# Fitting a minibinder to serine O-acetyltransferase

The starting design is a 65-residue helical minibinder that rests its first two helices, and the loop between them, against serine O-acetyltransferase from Collinsella aerofaciens.

Target sequence: MGAKTIWHGFRNMVFGRYDDDKFWRRRHALLTGSARGIRKTYYSLYVHHEMRRSCADIMPGWSDDASCVCENFLAPPNITAHGINGIVIAGGATIGRNVTIFHQVTIGRSRGKAPVIGDNVFIGPGAKIFGGIRVGNNVKIGANCVVFQDVPDNSTVVLDKPRIIEHKQPSPYIVAEEGEYKPREW

Starting design: MSRDSRIVFRVFSRFLAYGRLPDDDVINPLFERVDAIRRSGLSVEEALQRVDESVAELYRKHGYI

The predicted pose of the binder on its target:
């Protein structure tokens, strides 16, 4: 069996449901160098498979040009029932203890710098945290917030209410002319 | 391909052949055995046979097969 066949075999093999403890332990073992030899190879295949099927990128150096391929979490984060789905965390970010990360959170670099996130932080689904900023301790970041400035300790970040613009006539985008949109049938 | 690479590929090919990836309770004793096989003076053919036996034994012991 050649290398290409083994690669495809692993990619196509069913790993079962996402196992949070296994993922974070094995990722940590890779980043600290405690996984060596065949164990390093096996854990690497596992971790990258889980990230690929979840559309996640939380391994320093995998898809970005991280200057340090090292553990950036002080402790395993609190992951929700949606697993790591859509979570993207840049290499170089520093994340403290008791940090809750919902699905589709991005912790990204801006101008070559990544965020420093403190302890006891809640990051709601879809939130985006960018740049060389500090998010303090005991902070709650609301869903879909875009954070690009420092957040003091003991703070909550929320969005403004959405603008609701009512129209008297249906929007052409939603109700297309006959022939432009055909509702699907069962 | 190097002797060590052939041994590693054989281990993973046996996982695929059984259709099940092992958890830590199998991995830990298996990878100790694989490390011993790699350091042995066994020929490549003998080493691969020893890998096959080790995977089969641990898979049976843990109810995988």
């Amino acid at each position: 069996m050649g290398a290409k066949t083994i690669w495809h075999g692993f990619r196509n093999m069913v790993f079962g449901r996402y196992d949070d403890d296994k993922f974070w332990r094995r990722r940590h073992a890779l980043l600290t160098g405690s996984a060596r030899g065949i164990r390093k190879t096996y854990y690497s295949l596992y971790v990258h498979h889980e990230m690929r099927r979840s559309c996640a990128d939380i391994m320093p150096g995998w898809s970005d040009d991280a200057s340090c391929v090292c553990e950036n979490f002080l402790a395993p984060p609190n992951i929700t029932a949606h697993g790591i789905n859509g979570i993207v965390i840049a290499g170089g970010a520093t994340i403290g203890r008791n940090v809750t990360i919902f699905h589709q959170v991005t912790i990204g670099r801006s101008r070559g710098k990544a965020p420093v996130i403190g302890d006891n932080v809640f990051i709601g689904p879809g939130a985006k945290i960018f740049g060389g900023i500090r998010v303090g301790n005991n902070v709650k970041i609301g869903a879909n917030c875009v954070v690009f400035q420092d957040v003091p300790d003991n703070s909550t970040v929320v969005l403004d209410k959405p603008r609701i613009i009512e129209h008297k006539q249906p929007s052409p985008y939603i109700v297309a002319e006959e022939g432009e949109y055909k509702p699907r049938e069962w | 391909m190097s002797r060590d690479s052939r041994i590693v590929f054989r281990v993973f090919s046996r996982f695929l052949a059984y259709g099940r990836l092992p958890d830590d309770d199998v991995i830990n004793p298996l990878f100790e055995r694989v490390d011993a096989i790699r350091r042995s003076g066994l020929s490549v053919e003998e080493a691969l046979q020893r890998v096959d036996e080790s995977v089969a034994e641990l898979y049976r012991k843990h109810g995988y097969i």

Helix 1 lays F9, F12 and L16 on a hydrophobic patch around target I6 and F10. In the loop, L21 reaches target M13 and F15, while P22 meets target Y42. D23 and D24 form salt bridges with target K22, R25 and R26, and helix 2 continues past target I38 and R39. Residues belong to the binder unless marked as the target's.

Every structure and outcome here comes from computation, with nothing measured at the bench.

## The acidic pair and helix 2

Problem: What do V8A, D23L and D24Y do together?

Solution: The candidate ranks far lower. V8 originally touches target I38, D23 pairs with target K22, and D24 with target R25 and R26. No reliable pose emerges afterwards, plausibly because neutral side chains cannot complement that basic patch.

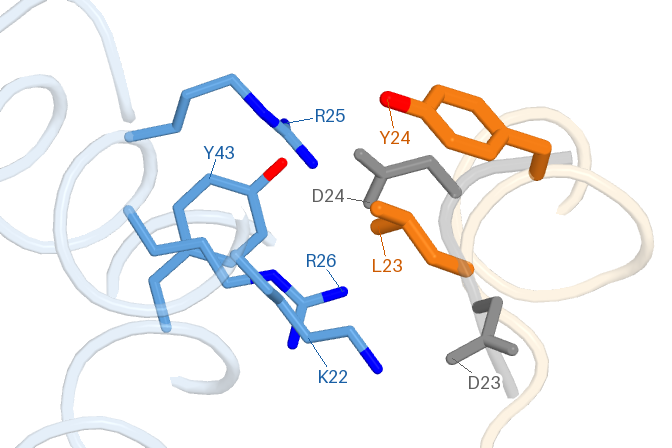
D23L and D24Y overlaid on the earlier pose near target K22, R25 and R26, with old side chains gray, new ones orange and target residues blue. Only one of the repeated predictions is pictured each time, with dashes for its possible hydrogen bonds; only those that persist from model to model count as bonds in the text.

Problem: How does the design fare with F31D and G41D?

Solution: It is predicted to bind better and becomes the best design so far. F31 lay against target I38, R39 and Y42; aspartate keeps the first two contacts and hydrogen-bonds to the backbone of target I38. L30 and V34 take over from V11 and F12 against that isoleucine, and D24 gains a hydrogen bond to target Y43. Loop position 41 makes no lasting contact, so F31D is the likelier cause, though it is not tested alone.

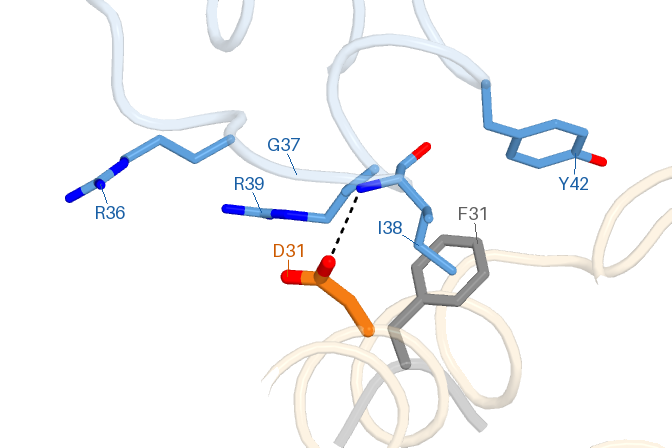
F31D beside target I38, R39 and Y42.

## The loop and its flanking helices

Problem: With D31 and D41 carried forward, what comes of G19T and L21K?

Solution: The modelled interaction gets weaker. Lysine keeps leucine's contacts with target M13 and F15 and hydrogen-bonds to the backbone of target V14, but leaves target F10 and Y42. Position 19 stays off the interface, suggesting that the lost aromatic packing outweighs the new bond.

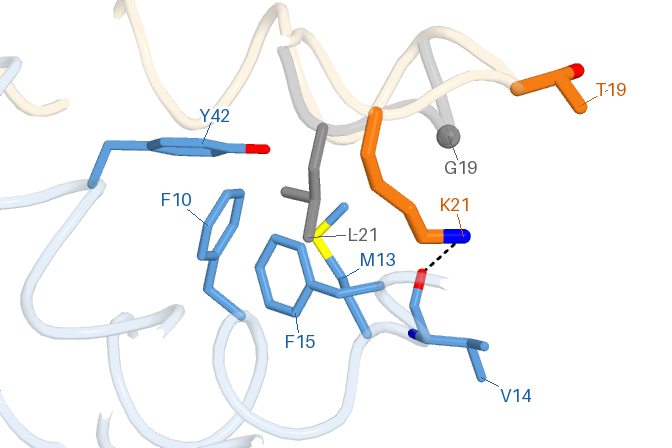
L21K and G19T near target F10, M13, V14 and F15.

Problem: Where do S13I and I27Y leave the design?

Solution: Far lower in the ranking, without a dependable pose. S13 only grazes target I6, whereas I27 nestles among target R39, Y42 and Y43, where tyrosine may be too bulky.

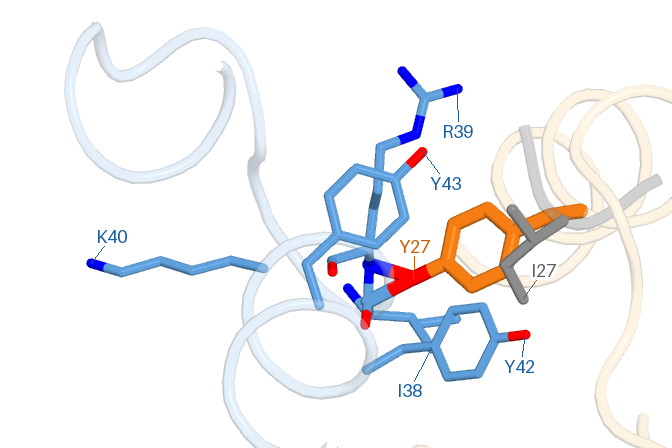
I27Y beside target R39, Y42 and Y43.

Problem: What if the loop takes L21A and P22E?

Solution: The pair is predicted to be very harmful, and the binder's placement becomes uncertain. Alanine probably cannot span leucine's hydrophobic site, while glutamate replaces a rigid proline that both touches target Y42 and hydrogen-bonds to it through the backbone.

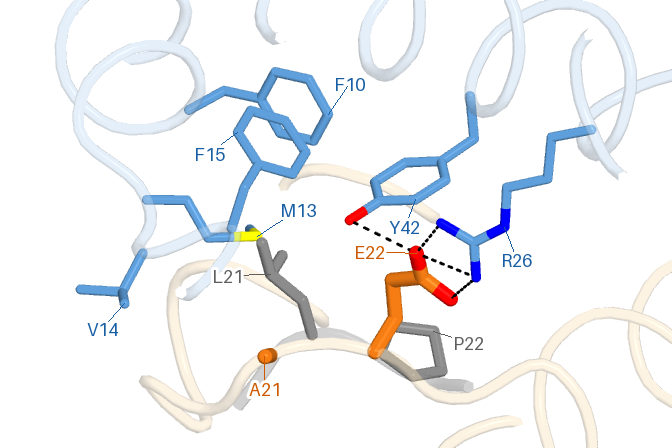
L21A and P22E near target F10, F15 and Y42.

Problem: How do F15Y, N28W and D31I compare with the best design so far?

Solution: They rank far lower. Beforehand, F15 touches target Y42, N28 skims target R39 and Y43, and D31 bonds to the target backbone. Isoleucine cannot make that side-chain hydrogen bond, and the larger aromatics may crowd the site, but there is no trustworthy pose to check.

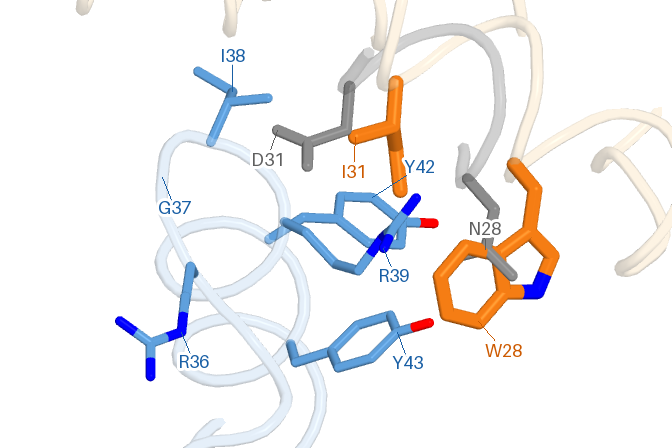
D31I and N28W near target I38, R39 and Y43.

## The target's basic patch

Problem: What is the effect of D23Y, D24H and I27M?

Solution: Predicted binding is much worse, with no convincing pose. Both acids facing target K22, R25 and R26 disappear, a likely cost, although replacing I27 against target Y42 and Y43 may contribute.

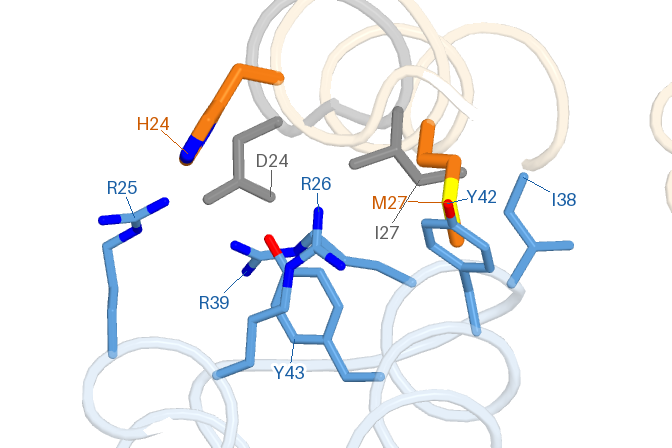
I27M and D24H overlaid on the earlier pose near target R25, R26 and Y43.

Problem: What happens with D24N and R38Q?

Solution: The modelled interaction gets much weaker. Asparagine hydrogen-bonds to target R26 and Y43 but forfeits aspartate's salt bridges to target R25 and R26. New bridges from D23 to target R26 and D31 to target R39 do not compensate. Since R38Q loses only a glancing contact with target G37, the charge at 24 probably matters most.

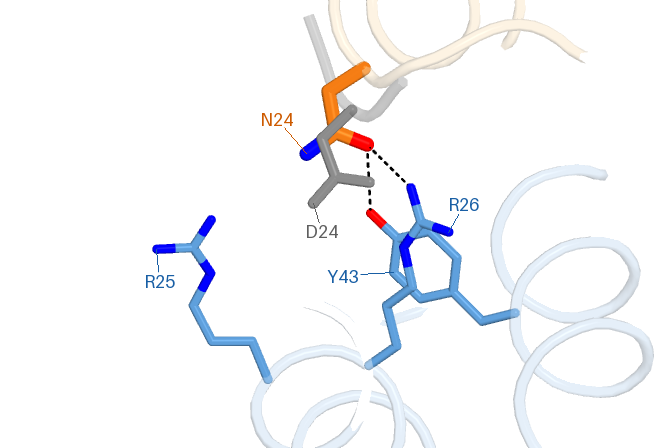
D24N facing target R25, R26 and Y43.

## Along the two helices

Problem: How does a candidate with F9L and L30S rank?

Solution: Far lower. F9 covers target G2, A3 and I6, whereas leucine reaches only the alanine. Serine scarcely meets target I38, where L30 packed, and F15 loses target Y42. Both helices seem to give up useful hydrophobic contact.

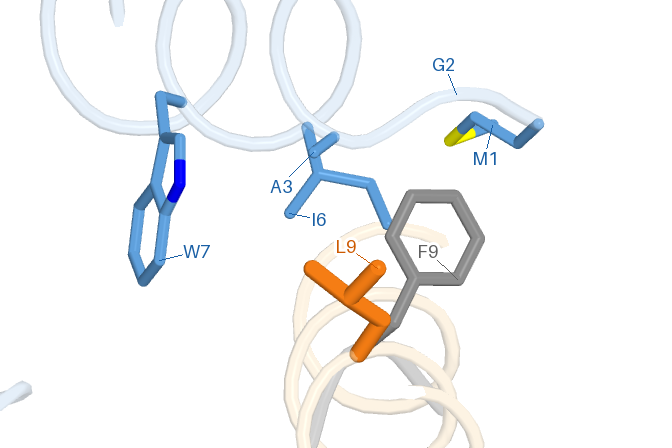
F9L beside target G2, A3 and I6.

Problem: What about F9P, V11I and I27M?

Solution: This set is predicted to be strongly harmful. Proline retains just a brush with target I6 and may distort helix 1. I11 packs more closely on target I38, and M27 trades target Y43 for I38, but these additions evidently fall short.

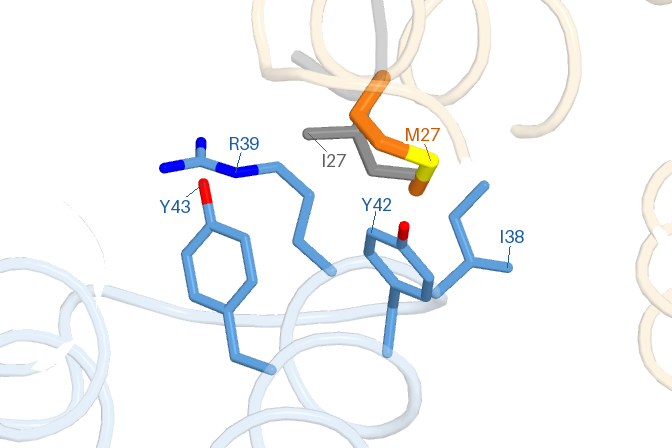
I27M among target I38, R39, Y42 and Y43.

Problem: What do R6M, N28I and K61E bring?

Solution: They are predicted to be helpful, and all three join the best design so far. N28 hardly reached target R39, while isoleucine packs against it, perhaps along arginine's nonpolar stem. Positions 6, in helix 1, and 61, in helix 3, have no persistent target contact, so contacts cannot explain any share they have.

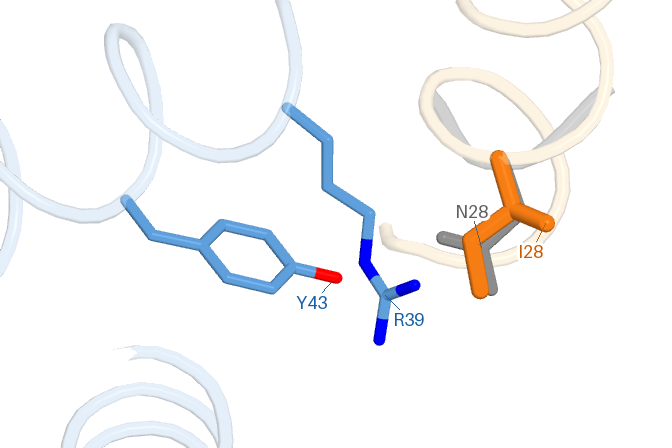
N28I beside target R39 and Y43.

Problem: On this new background, how do F12N, L21M and D31L fare?

Solution: The candidate ranks far lower and cannot be placed reliably. F12 sat among target I6, W7, F10, T41 and Y42, a largely nonpolar site that probably suits asparagine poorly. The hydrogen-bonding D31 and the loop's hydrophobic anchor L21 change too, so the cause is unresolved.

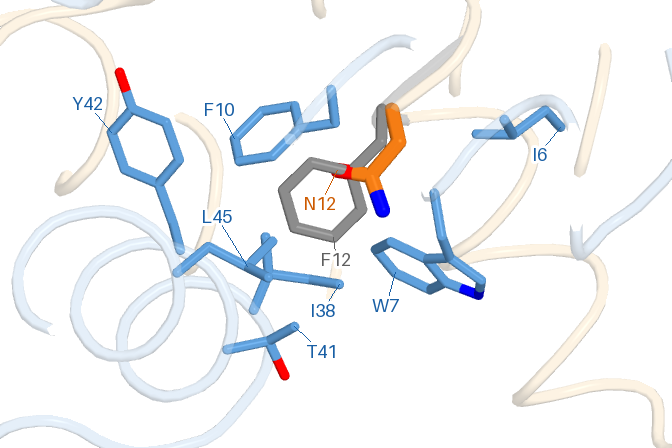
F12N overlaid on the earlier pose among target I6, W7, F10 and Y42.

Problem: What follows from F9L, I27V and D31Y?

Solution: Binding is predicted to be far worse, and no clear pose results. Smaller side chains may underfill the sites at target A3 and I6 (position 9) and target Y42 and Y43 (position 27). Tyrosine may also fail to reproduce D31's bond to the target backbone.

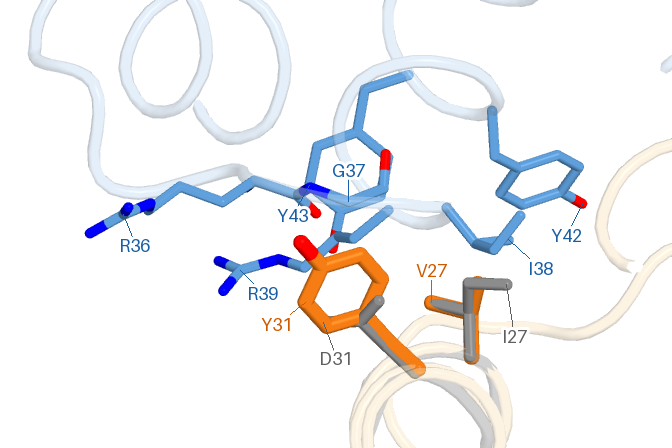
D31Y and I27V overlaid on the earlier pose near target I38, R39 and Y42.

## Around target Y42

Problem: What does combining V8F with F15V do?

Solution: It weakens the modelled interaction. F8 packs against target G37 and I38, where valine made little contact, but V15 no longer reaches target Y42 and F12 loses target W7. An aromatic ring appears more useful at 15 than at 8.

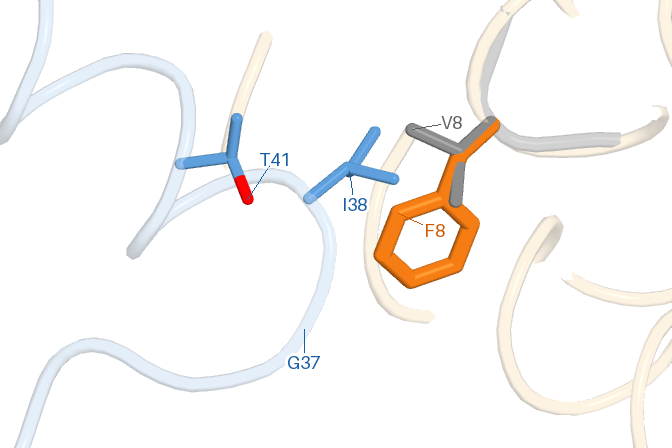
V8F near target G37, I38 and T41, with the old binder overlaid on the new pose.

Problem: How does the loop respond to L21V and P22I?

Solution: The candidate ranks lower. I22 preserves proline's contacts with target Y42 and adds a backbone hydrogen bond to target R26. V21, however, keeps only target F15, losing target F10, M13 and Y42. Its shorter reach is the likelier explanation.

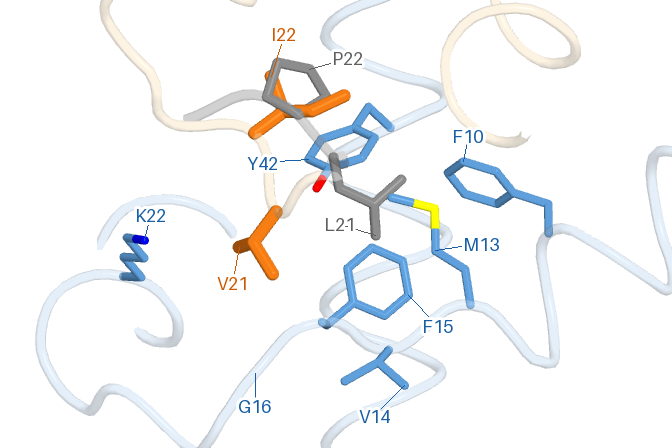
L21V and P22I near target F10, M13, F15 and Y42.

## The whole interface

The best design overall carries R6M, N28I, F31D, G41D and K61E. It ranks far higher than the start, and its interface is predicted with confidence.

Final design: MSRDSMIVFRVFSRFLAYGRLPDDDVIIPLDERVDAIRRSDLSVEEALQRVDESVAELYREHGYI

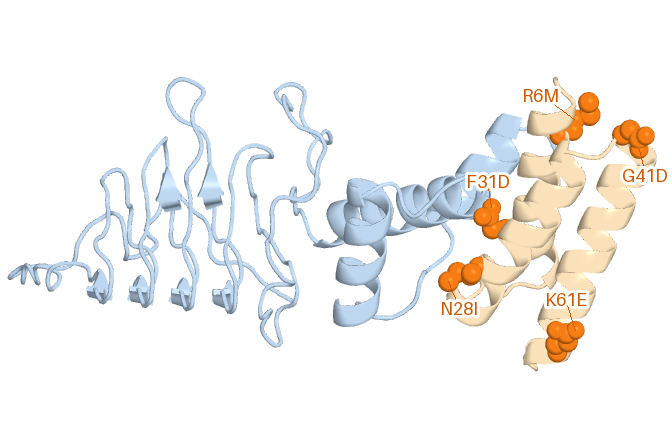
The final complex, with the target pale blue, the binder pale orange and side chains that differ from the start as orange spheres.

Because substitutions always came in groups, preferences at single positions are inferences. The predictions favor large hydrophobic side chains at F9, F12, F15, L16 and L21, covering the target's N-terminal patch and its Y42, with P22 and I27 alongside. They also favor acids at 23 and especially 24, facing target K22, R25 and R26. Near target I38 and R39, the preferred arrangement is a hydrogen-bonding D31 between nonpolar I28 and V34.

The changes to avoid, on these predictions, are neutralizing D24, shrinking the hydrophobic anchors or making them polar, putting proline in helix 1, and crowding positions 27 and 28 with large rings.